Side-chain changes in a minibinder designed against CheW

The target was the chemotaxis protein CheW from Pseudomonadaceae, with the sequence: MNPAVASVLEPGAQSSGDSEPSQFLTFTSSRETYAIDTLCVREIIEYGQVTQVPMMPDFIRGVINLRGAVVPVIDLQARFSRGITRPGSRTCIVILEVLQDGDSQVLGIVVDSVSEVIEIDLADIKPAPVIGNRIRGDFIRGMVRVRGEFLTLLQVDQVLCVSEIAGQLH

The starting design was a minibinder of 86 residues: SNPLLDKIKEQIEEFKKDAEEQKNPELKAAWQERVKQSIAFVAFVEILEKAVSGSPALLGKINRYKARFLEVPIEEVEIARRLNSQ

Predicted complex (target, then binder):
Amino acid sequence: MNPAVASVLEPGAQSSGDSEPSQFLTFTSSRETYAIDTLCVREIIEYGQVTQVPMMPDFIRGVINLRGAVVPVIDLQARFSRGITRPGSRTCIVILEVLQDGDSQVLGIVVDSVSEVIEIDLADIKPAPVIGNRIRGDFIRGMVRVRGEFLTLLQVDQVLCVSEIAGQLH
Amino acid sequence: SNPLLDKIKEQIEEFKKDAEEQKNPELKAAWQERVKQSIAFVAFVEILEKAVSGSPALLGKINRYKARFLEVPIEEVEIARRLNSQ
Repeated sequence: MNPAVASVLEPGAQSSGDSEPSQFLTFTSSRETYAIDTLCVREIIEYGQVTQVPMMPDFIRGVINLRGAVVPVIDLQARFSRGITRPGSRTCIVILEVLQDGDSQVLGIVVDSVSEVIEIDLADIKPAPVIGNRIRGDFIRGMVRVRGEFLTLLQVDQVLCVSEIAGQLH
Repeated sequence: SNPLLDKIKEQIEEFKKDAEEQKNPELKAAWQERVKQSIAFVAFVEILEKAVSGSPALLGKINRYKARFLEVPIEEVEIARRLNSQ
């Protein structure tokens, strides 16, 4: 009688959920690469017929009809004070859902092209510099280096702040 | 109650009738474009008003914007000018 008993006391591997990667959609505007969290992305469509809304700031491209719903479209290049986008063959509208004071808003942004979805470790995101930013500092969630290139992560609820848009009406 | 927006909605229906009755294709297209822009304007204003409903100052800006839209001339004058310049 030989009781060979292997006592295995191995606690399960513990992982921190605070550093888990998140997925980001990368795209270009004015030869710059930006990214947004895919959780706010609803769909991506080709740039098409956008109905202008008169007397709006130039960054309000207009509205589209998306399966019966009216969706405002923001010209991201113009929102960054770089003139209005001249649409090309790769121009897209990225449809976003953003929260404003607990209310969900669906808006589109015009981008020059959509590139890829990448995983970014949230712990690798660095704050934007205090000075020298190419866009408003409140539009920047942070910066991350990916494959030797810096990527600017957008603060979407600031870029698409509807109350600021309303305040800019004449 | 939204009297300025109601006036714009009434204009949309008037402009649709004007477009149906227009024989000149450029003038017809001008009326149709105004209808399309007015529908987009109404939809966008409704989104803005919902988003800022707790701010009398921002609602006041939107009211002035609606009033100015009612004063925007119909494209008919622009088209007549183009036809004359040929």

All structures were predicted, and the binding outcomes were computed from them, not measured.

The first trial put asparagine in place of the binder's Leu48 and methionine in place of Val72, and was classed as strongly reducing predicted affinity. Leu48, on helix 2, had lightly touched the target's Val162, Ile165, Ala166 and Leu169, while Val72, on helix 3, had rested on the target's Met55. The variant could not be placed reliably on CheW. A polar amide may have suited those nonpolar neighbours poorly, but neither change was tested alone.

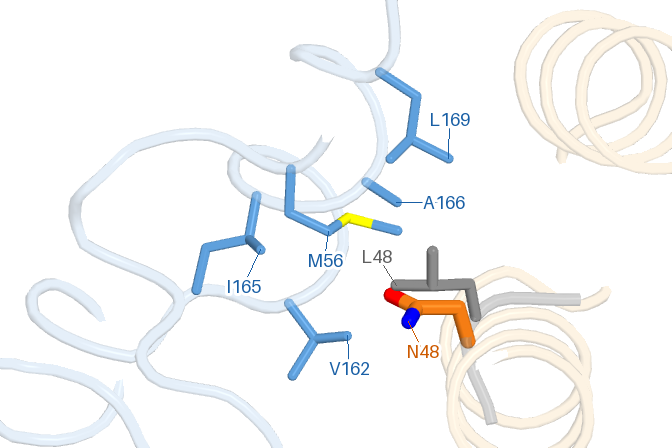
Asparagine (orange) in place of Leu48 (gray), with the target's Met56, Val162, Ile165, Ala166 and Leu169 in blue. In every panel, a dashed line is a polar contact in that particular model; the description keeps to bonds found in a majority of the models.

In the second trial, valine in place of Tyr65 and methionine in place of Phe69 greatly enhanced the binder's modelled affinity, giving a new running best. On helix 3, Val65 kept the tyrosine's packing against the target's Met55 and Leu169 but gave up contact with Met56 and a hydrogen bond to the Pro54 backbone. Met69 lay against the target's Pro54, as the phenylalanine had. The binder's Phe41, previously confined to the target's Val53, now also reached Pro54, Met55 and Met56. Removing the bulky rings may have let it settle onto this hydrophobic loop.

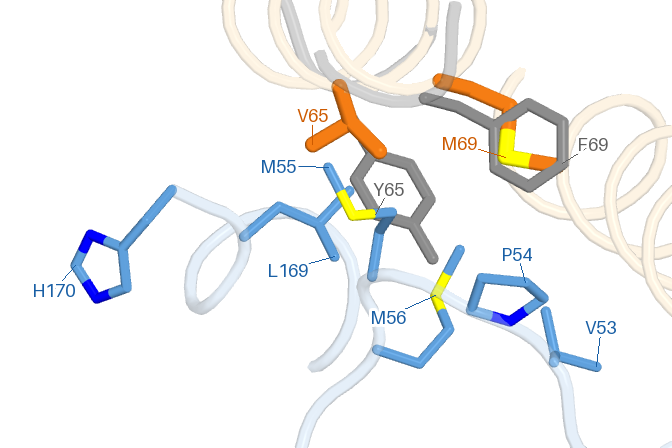
Valine in place of Tyr65 and methionine in place of Phe69, with the target's Val53 to Met56, Leu169 and His170.

Against the running best, methionine in place of Phe41 with glycine in place of Ala43 was predicted to lose heavily on binding. Met41 reached the same loop residues as the ring, but Gly43 only grazed the target's Val70, where the alanine had packed. The binder's Gln37 and Met69 also left the target's Pro54. Glycine's missing methyl and poor helix propensity could have been responsible, as could methionine's flexibility.

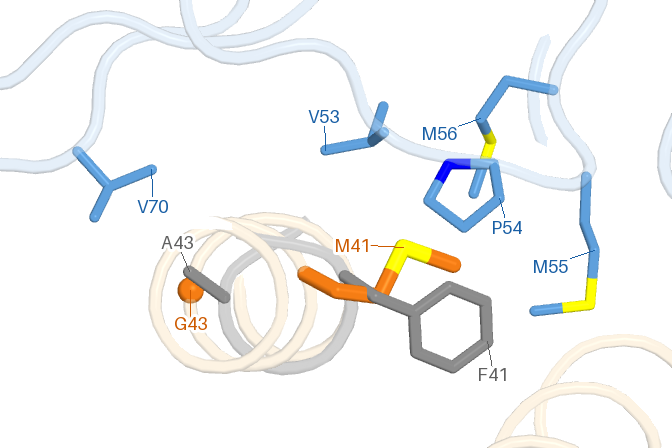
Methionine in place of Phe41 and glycine in place of Ala43, with the target's Val53 to Met56 and Val70.

Valine in place of Ala57 with aspartate in place of Glu71 left predicted affinity about the same. Neither position on the binder's helix 3 made steady contact with CheW before or after, which probably explained the tolerance. The changes were not kept.

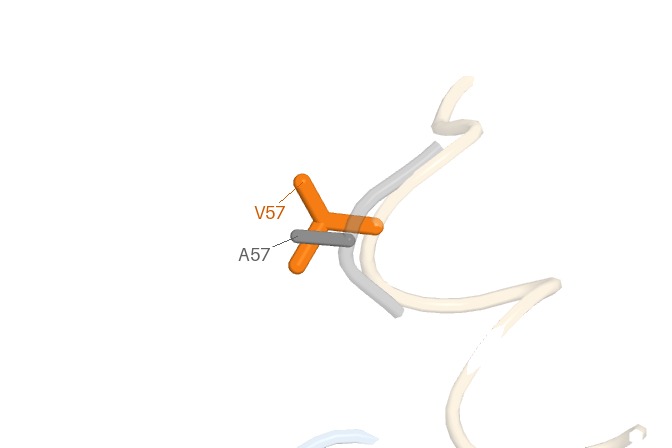
Valine in place of Ala57, with no target residue near enough to be drawn.

The fifth trial, valine in place of Pro73, was classed as enhancing predicted affinity, and the change joined Val65 and Met69 in the running best. Neither proline nor valine touched the target steadily, but the binder's Gln37 gained packing against the target's Gln52, as did Met69 against the target's Met55. The benefit was presumably indirect. Proline restricts the backbone and lacks an amide hydrogen, so replacing it may have let helix 3 sit more favorably.

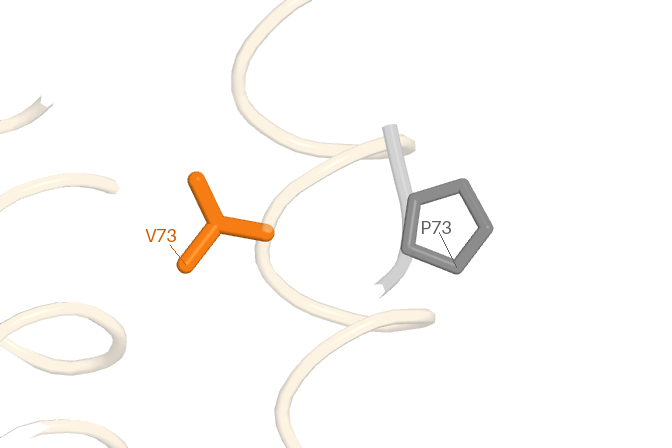
Valine in place of Pro73, with the old binder laid onto the new pose and no target residue near enough to be drawn.

For the modelled complex, phenylalanine in place of both Leu58 and Arg68 sharply reduced affinity. Phe58 packed against the target's Ser163, Ala166 and Gly167, which the leucine had only brushed, and Phe68 kept the arginine's contact with the target's Met55. These contacts did not explain the loss, and fuller packing was evidently no guarantee of a better design.

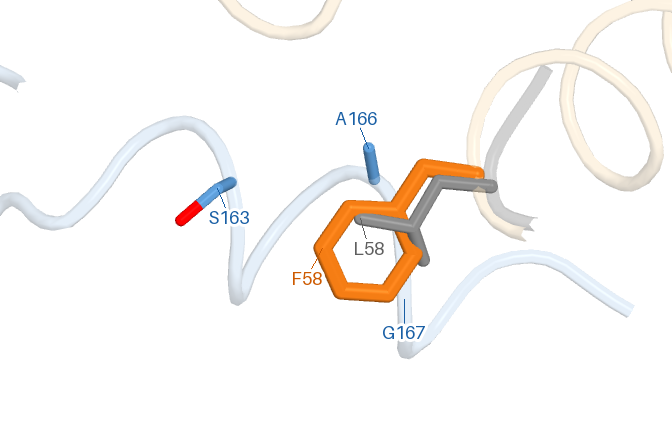
Phenylalanine in place of Leu58, with the target's Ser163, Ala166 and Gly167.

Proline in place of Ile47 with glutamine in place of Ile62 was expected to bind far less well than the running best. The isoleucines had rested on the target's Pro72 and Ala166, respectively. The binder now adopted a different pose, in which Pro47 had no steady partner and Gln62 grazed the target's Ser104 and Gln105. Proline may have distorted helix 2, and glutamine may have been too polar for the old site.

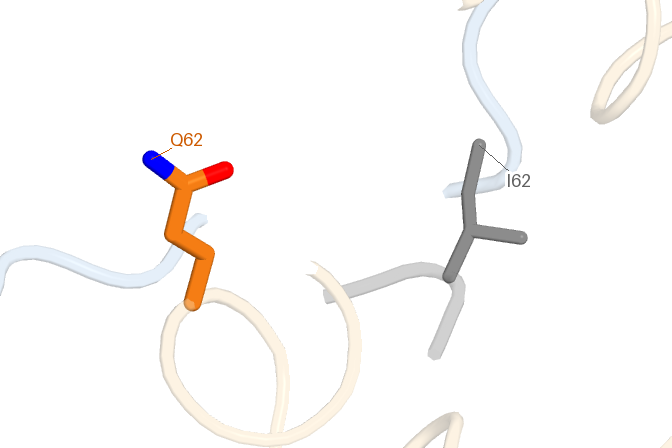
Glutamine in place of Ile62, with the old binder laid onto the new pose and no target residue near enough to be drawn.

Leucine in place of Ala40 severely compromised predicted affinity. It kept the alanine's contact with the target's Thr51 and also reached Val63. However, the binder's Gln37, Phe44 and Leu48 parted from the target's Gln52, Ile165 and Met56, respectively. The larger side chain probably acted as a wedge, gaining a local contact while disturbing the fit along helix 2.

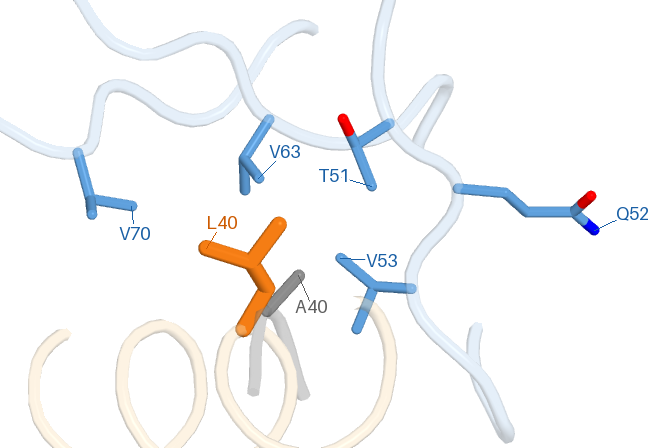
Leucine in place of Ala40, with the target's Thr51, Gln52, Val53, Val63 and Val70.

The ninth trial combined phenylalanine in place of Val45 with glycine in place of Leu48, and was classed as reducing predicted affinity. Phe45 packed against the target's Met56 and Leu169, whereas valine had only skimmed Met56. Gly48 lost the leucine's hold on the target's Met56 and Ile165, and the binder's Phe41 came away from the target's Met55 and Met56. The new ring may have partly filled the space the leucine left, without restoring the fit.

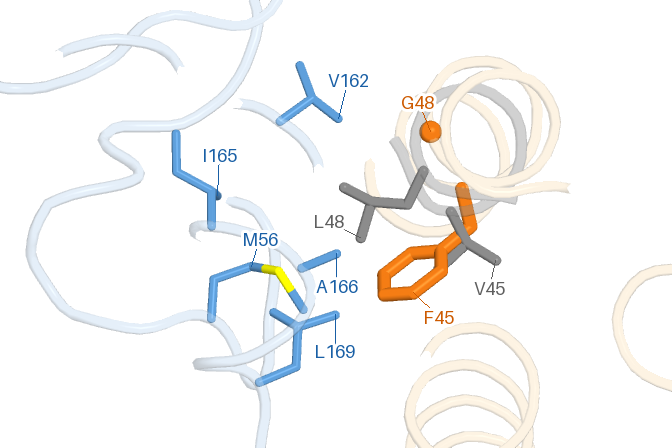
Glycine in place of Leu48 and phenylalanine in place of Val45, with the target's Met56, Val162, Ile165, Ala166 and Leu169.

In the tenth trial, glutamate in place of Phe41 and threonine in place of Ala43 greatly reduced the binder's modelled affinity. Glu41 still touched the target's Val53 and Met55 and formed a hydrogen bond to the Met55 backbone, but no longer covered Pro54 or Met56. Thr43 stayed against the target's Val70. A carboxylate is costly to remove from water, and the hydrogen bond may not have repaid that cost on so nonpolar a surface.

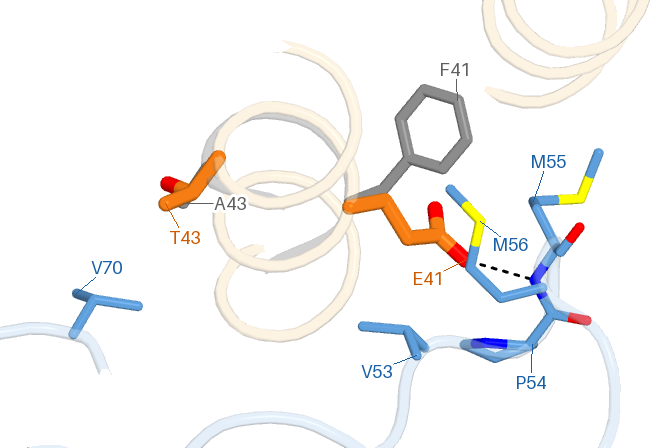
Glutamate in place of Phe41 and threonine in place of Ala43, with the target's Val53 to Met56 and Val70.

Against the running best, aspartate in place of Phe41 was predicted to lose on binding. It made the same contacts as the glutamate, including the backbone hydrogen bond, and with either acid the binder's Phe44 left the target's Val53 and its Leu48 left the target's Met56. Made alone, this change gave more direct evidence that the loop preferred a broad hydrophobic ring to an acidic group.

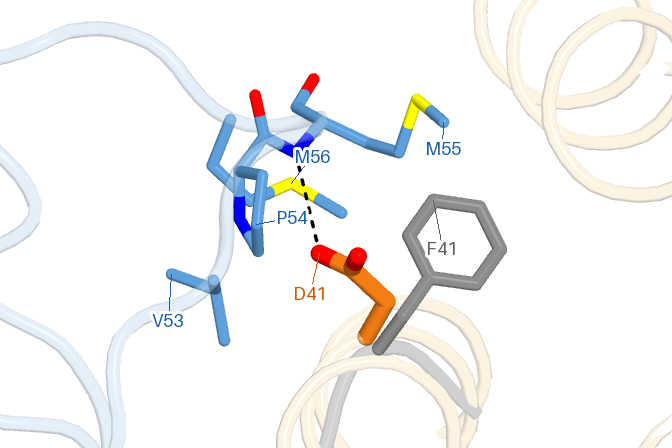
Aspartate in place of Phe41, with the target's Val53, Pro54, Met55 and Met56.

Methionine in place of Ala40 with glycine in place of Arg68 badly compromised computed affinity. Like leucine, Met40 reached the target's Val63 while the binder's Phe44 and Leu48 lost the target's Ile165 and Met56, suggesting the same crowding. Gly68 retained only a trace of the arginine's packing on the target's Met55, so either change could have contributed.

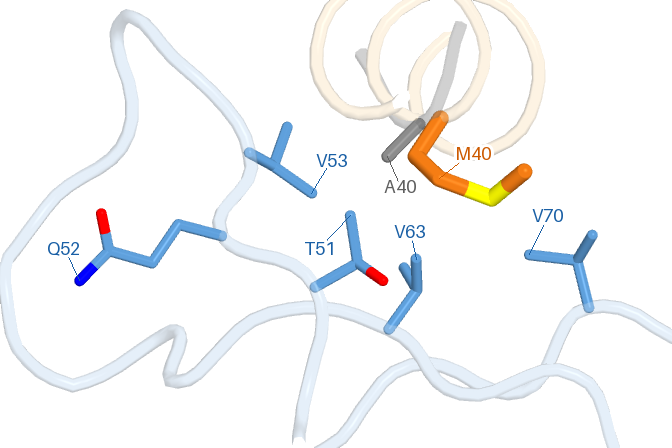
Methionine in place of Ala40, with the target's Thr51, Gln52, Val53, Val63 and Val70.

The thirteenth trial, tryptophan in place of Lys61, was classed as reducing predicted affinity. The lysine had lain against the target's Gly167 and donated a hydrogen bond to its backbone. Tryptophan packed on the target's Leu169 and His170 instead, and the binder's Phe41, Phe44 and Leu48 each lost some packing. A slender, flexible donor seemed better suited than a rigid ring to the end of the target's helix, where backbone carbonyls are typically exposed.

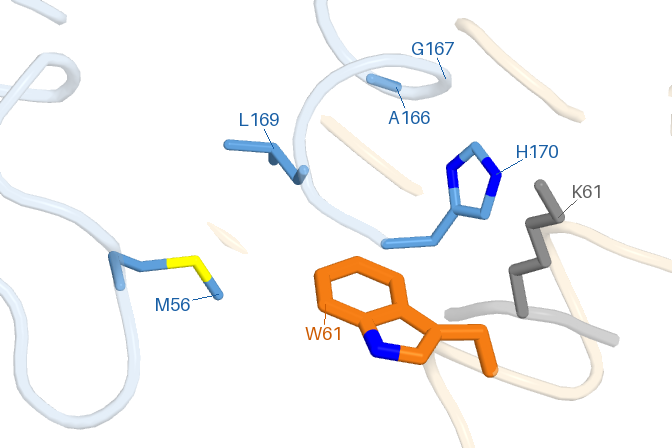
Tryptophan in place of Lys61, with the target's Met56, Ala166, Gly167, Leu169 and His170.

For the modelled complex, serine in place of Ile47 with alanine in place of Lys61 greatly reduced affinity. Ser47 lost the isoleucine's contact with the target's Pro72. Ala61 lost the hydrogen bond to the target's Gly167 and only brushed Ala166 and Leu169. Both side chains were probably too short to reach the former partners, although their shares in the loss could not be separated.

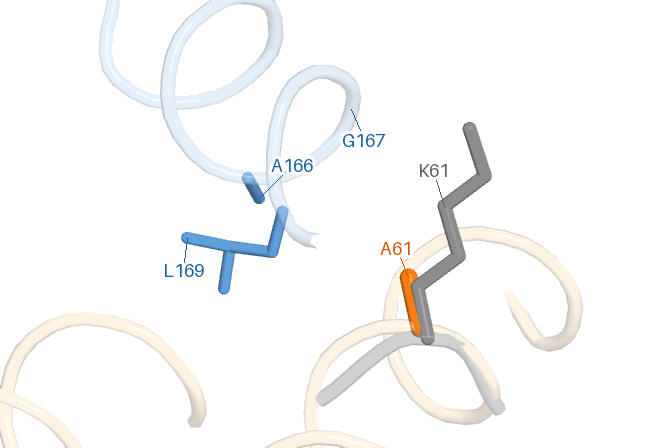
Alanine in place of Lys61, with the target's Ala166, Gly167 and Leu169.

Methionine in place of Ala40 with tyrosine in place of Met69 was predicted to fall far behind the running best on binding. Met40 spread from the target's Thr51 to Val63 and Val70, and Tyr69 touched the target's Pro54 as well as Met55. Yet the binder's Gln37, Phe41 and Phe44 lost the target's Gln52, Met55 and Ile165, respectively. This again fitted a shortage of room at position 40, though the tyrosine may also have mattered.

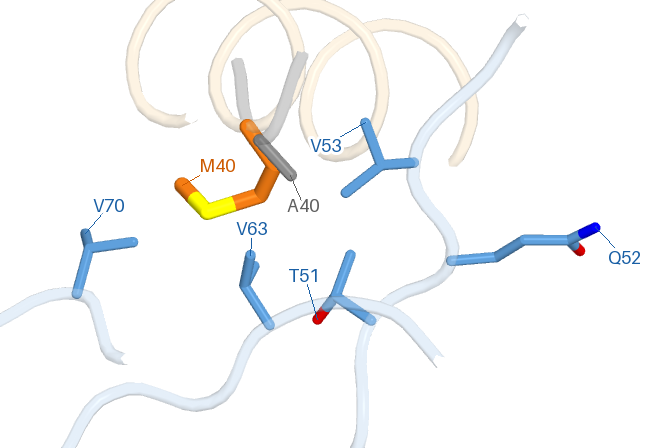
Methionine in place of Ala40, with the target's Thr51 to Val53, Val63 and Val70.

Leucine in place of Val45 severely compromised predicted affinity. Valine had been in faint contact with the target's Met56, and leucine had no steady partner. Nearby packing shifted: the binder's Gln37 and Phe44 lost contacts along the target's Gln52 to Pro54, while its Lys36, Ile47 and Leu48 gained others. The contacts did not explain so large a loss, and size alone seemed insufficient, since the variant with Phe45 and Gly48 had suffered less.

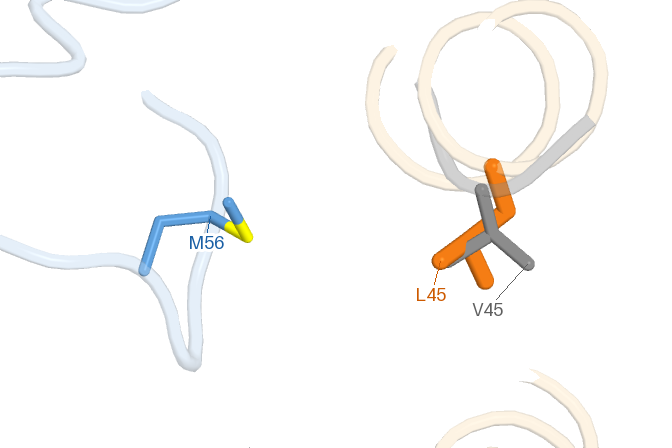
Leucine in place of Val45, with the target's Met56.

The seventeenth trial paired isoleucine in place of Phe44 with glutamine in place of Val65, and was classed as strongly reducing predicted affinity. Phe44 had spanned the target's Val53, Met56, Ile60, Pro72 and Ile165; isoleucine lost Ile60 and Ile165 and picked up Val63. Gln65 stayed on the target's Leu169 but exchanged packing on Met55 for a hydrogen bond to its backbone. Either the shorter reach at position 44 or the polarity at 65 could have weakened the hydrophobic centre of the interface.

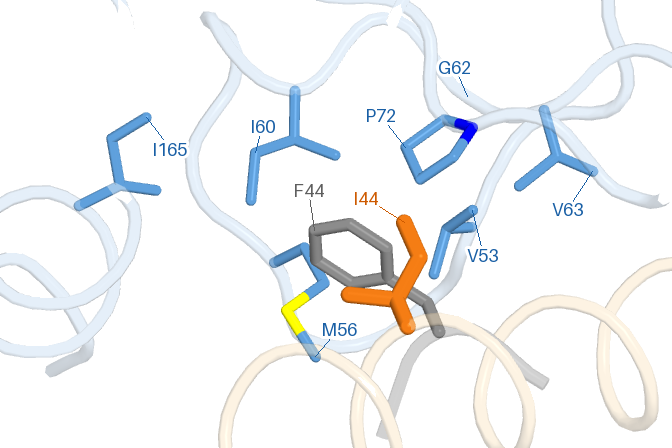
Isoleucine in place of Phe44, with the target's Val53, Met56, Ile60, Gly62, Val63, Pro72 and Ile165.

The best design overall came from the fifth trial and carried valine in place of Tyr65, methionine in place of Phe69 and valine in place of Pro73. Its interface was modelled with confidence, and its predicted binding was far better than that of the starting design.

Its sequence was: SNPLLDKIKEQIEEFKKDAEEQKNPELKAAWQERVKQSIAFVAFVEILEKAVSGSPALLGKINRVKARMLEVVIEEVEIARRLNSQ

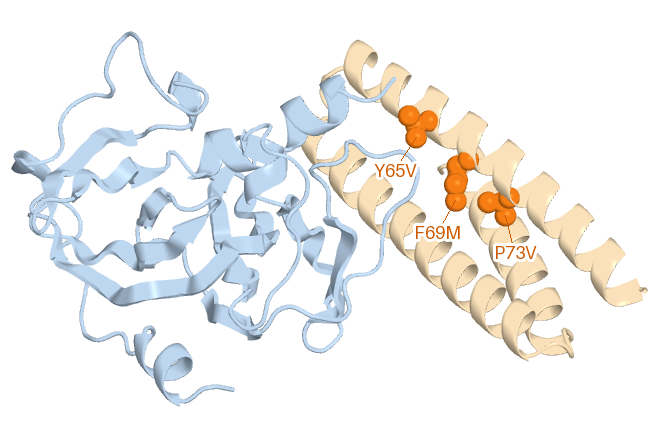
The whole final complex, with the target pale blue, the binder pale orange and the side chains that differ from the start as orange spheres.

Taken together, the predictions favored a closely fitted hydrophobic face on the binder's helix 2. They preferred aromatic rings at positions 41 and 44, the first covering the target's loop from Val53 to Met56 and the second bridging from that loop to Ile60, Pro72 and Ile165. Aliphatic side chains flanked them, with Ile47 on the target's Pro72 and Leu48 on its Met56 and Ile165. Alanine was favored at position 40, facing the target's Thr51, and at 43, facing its Val70. The evidence for positions 43, 44, 47 and 48 came only from paired changes.

On helix 3, the predictions favored nonaromatic hydrophobic residues, Val65 and Met69 together, against the target's Met55, along with lysine at 61 to reach the target's Gly167 backbone and valine over proline at 73. They argued against bulk at 40, an acid at 41, leucine at 45 and tryptophan at 61, and, less directly, against glycine or proline at helical positions facing CheW. An added contact or hydrogen bond brought no predicted gain when the packing of the binder's Phe41, Phe44 and Leu48 suffered alongside it.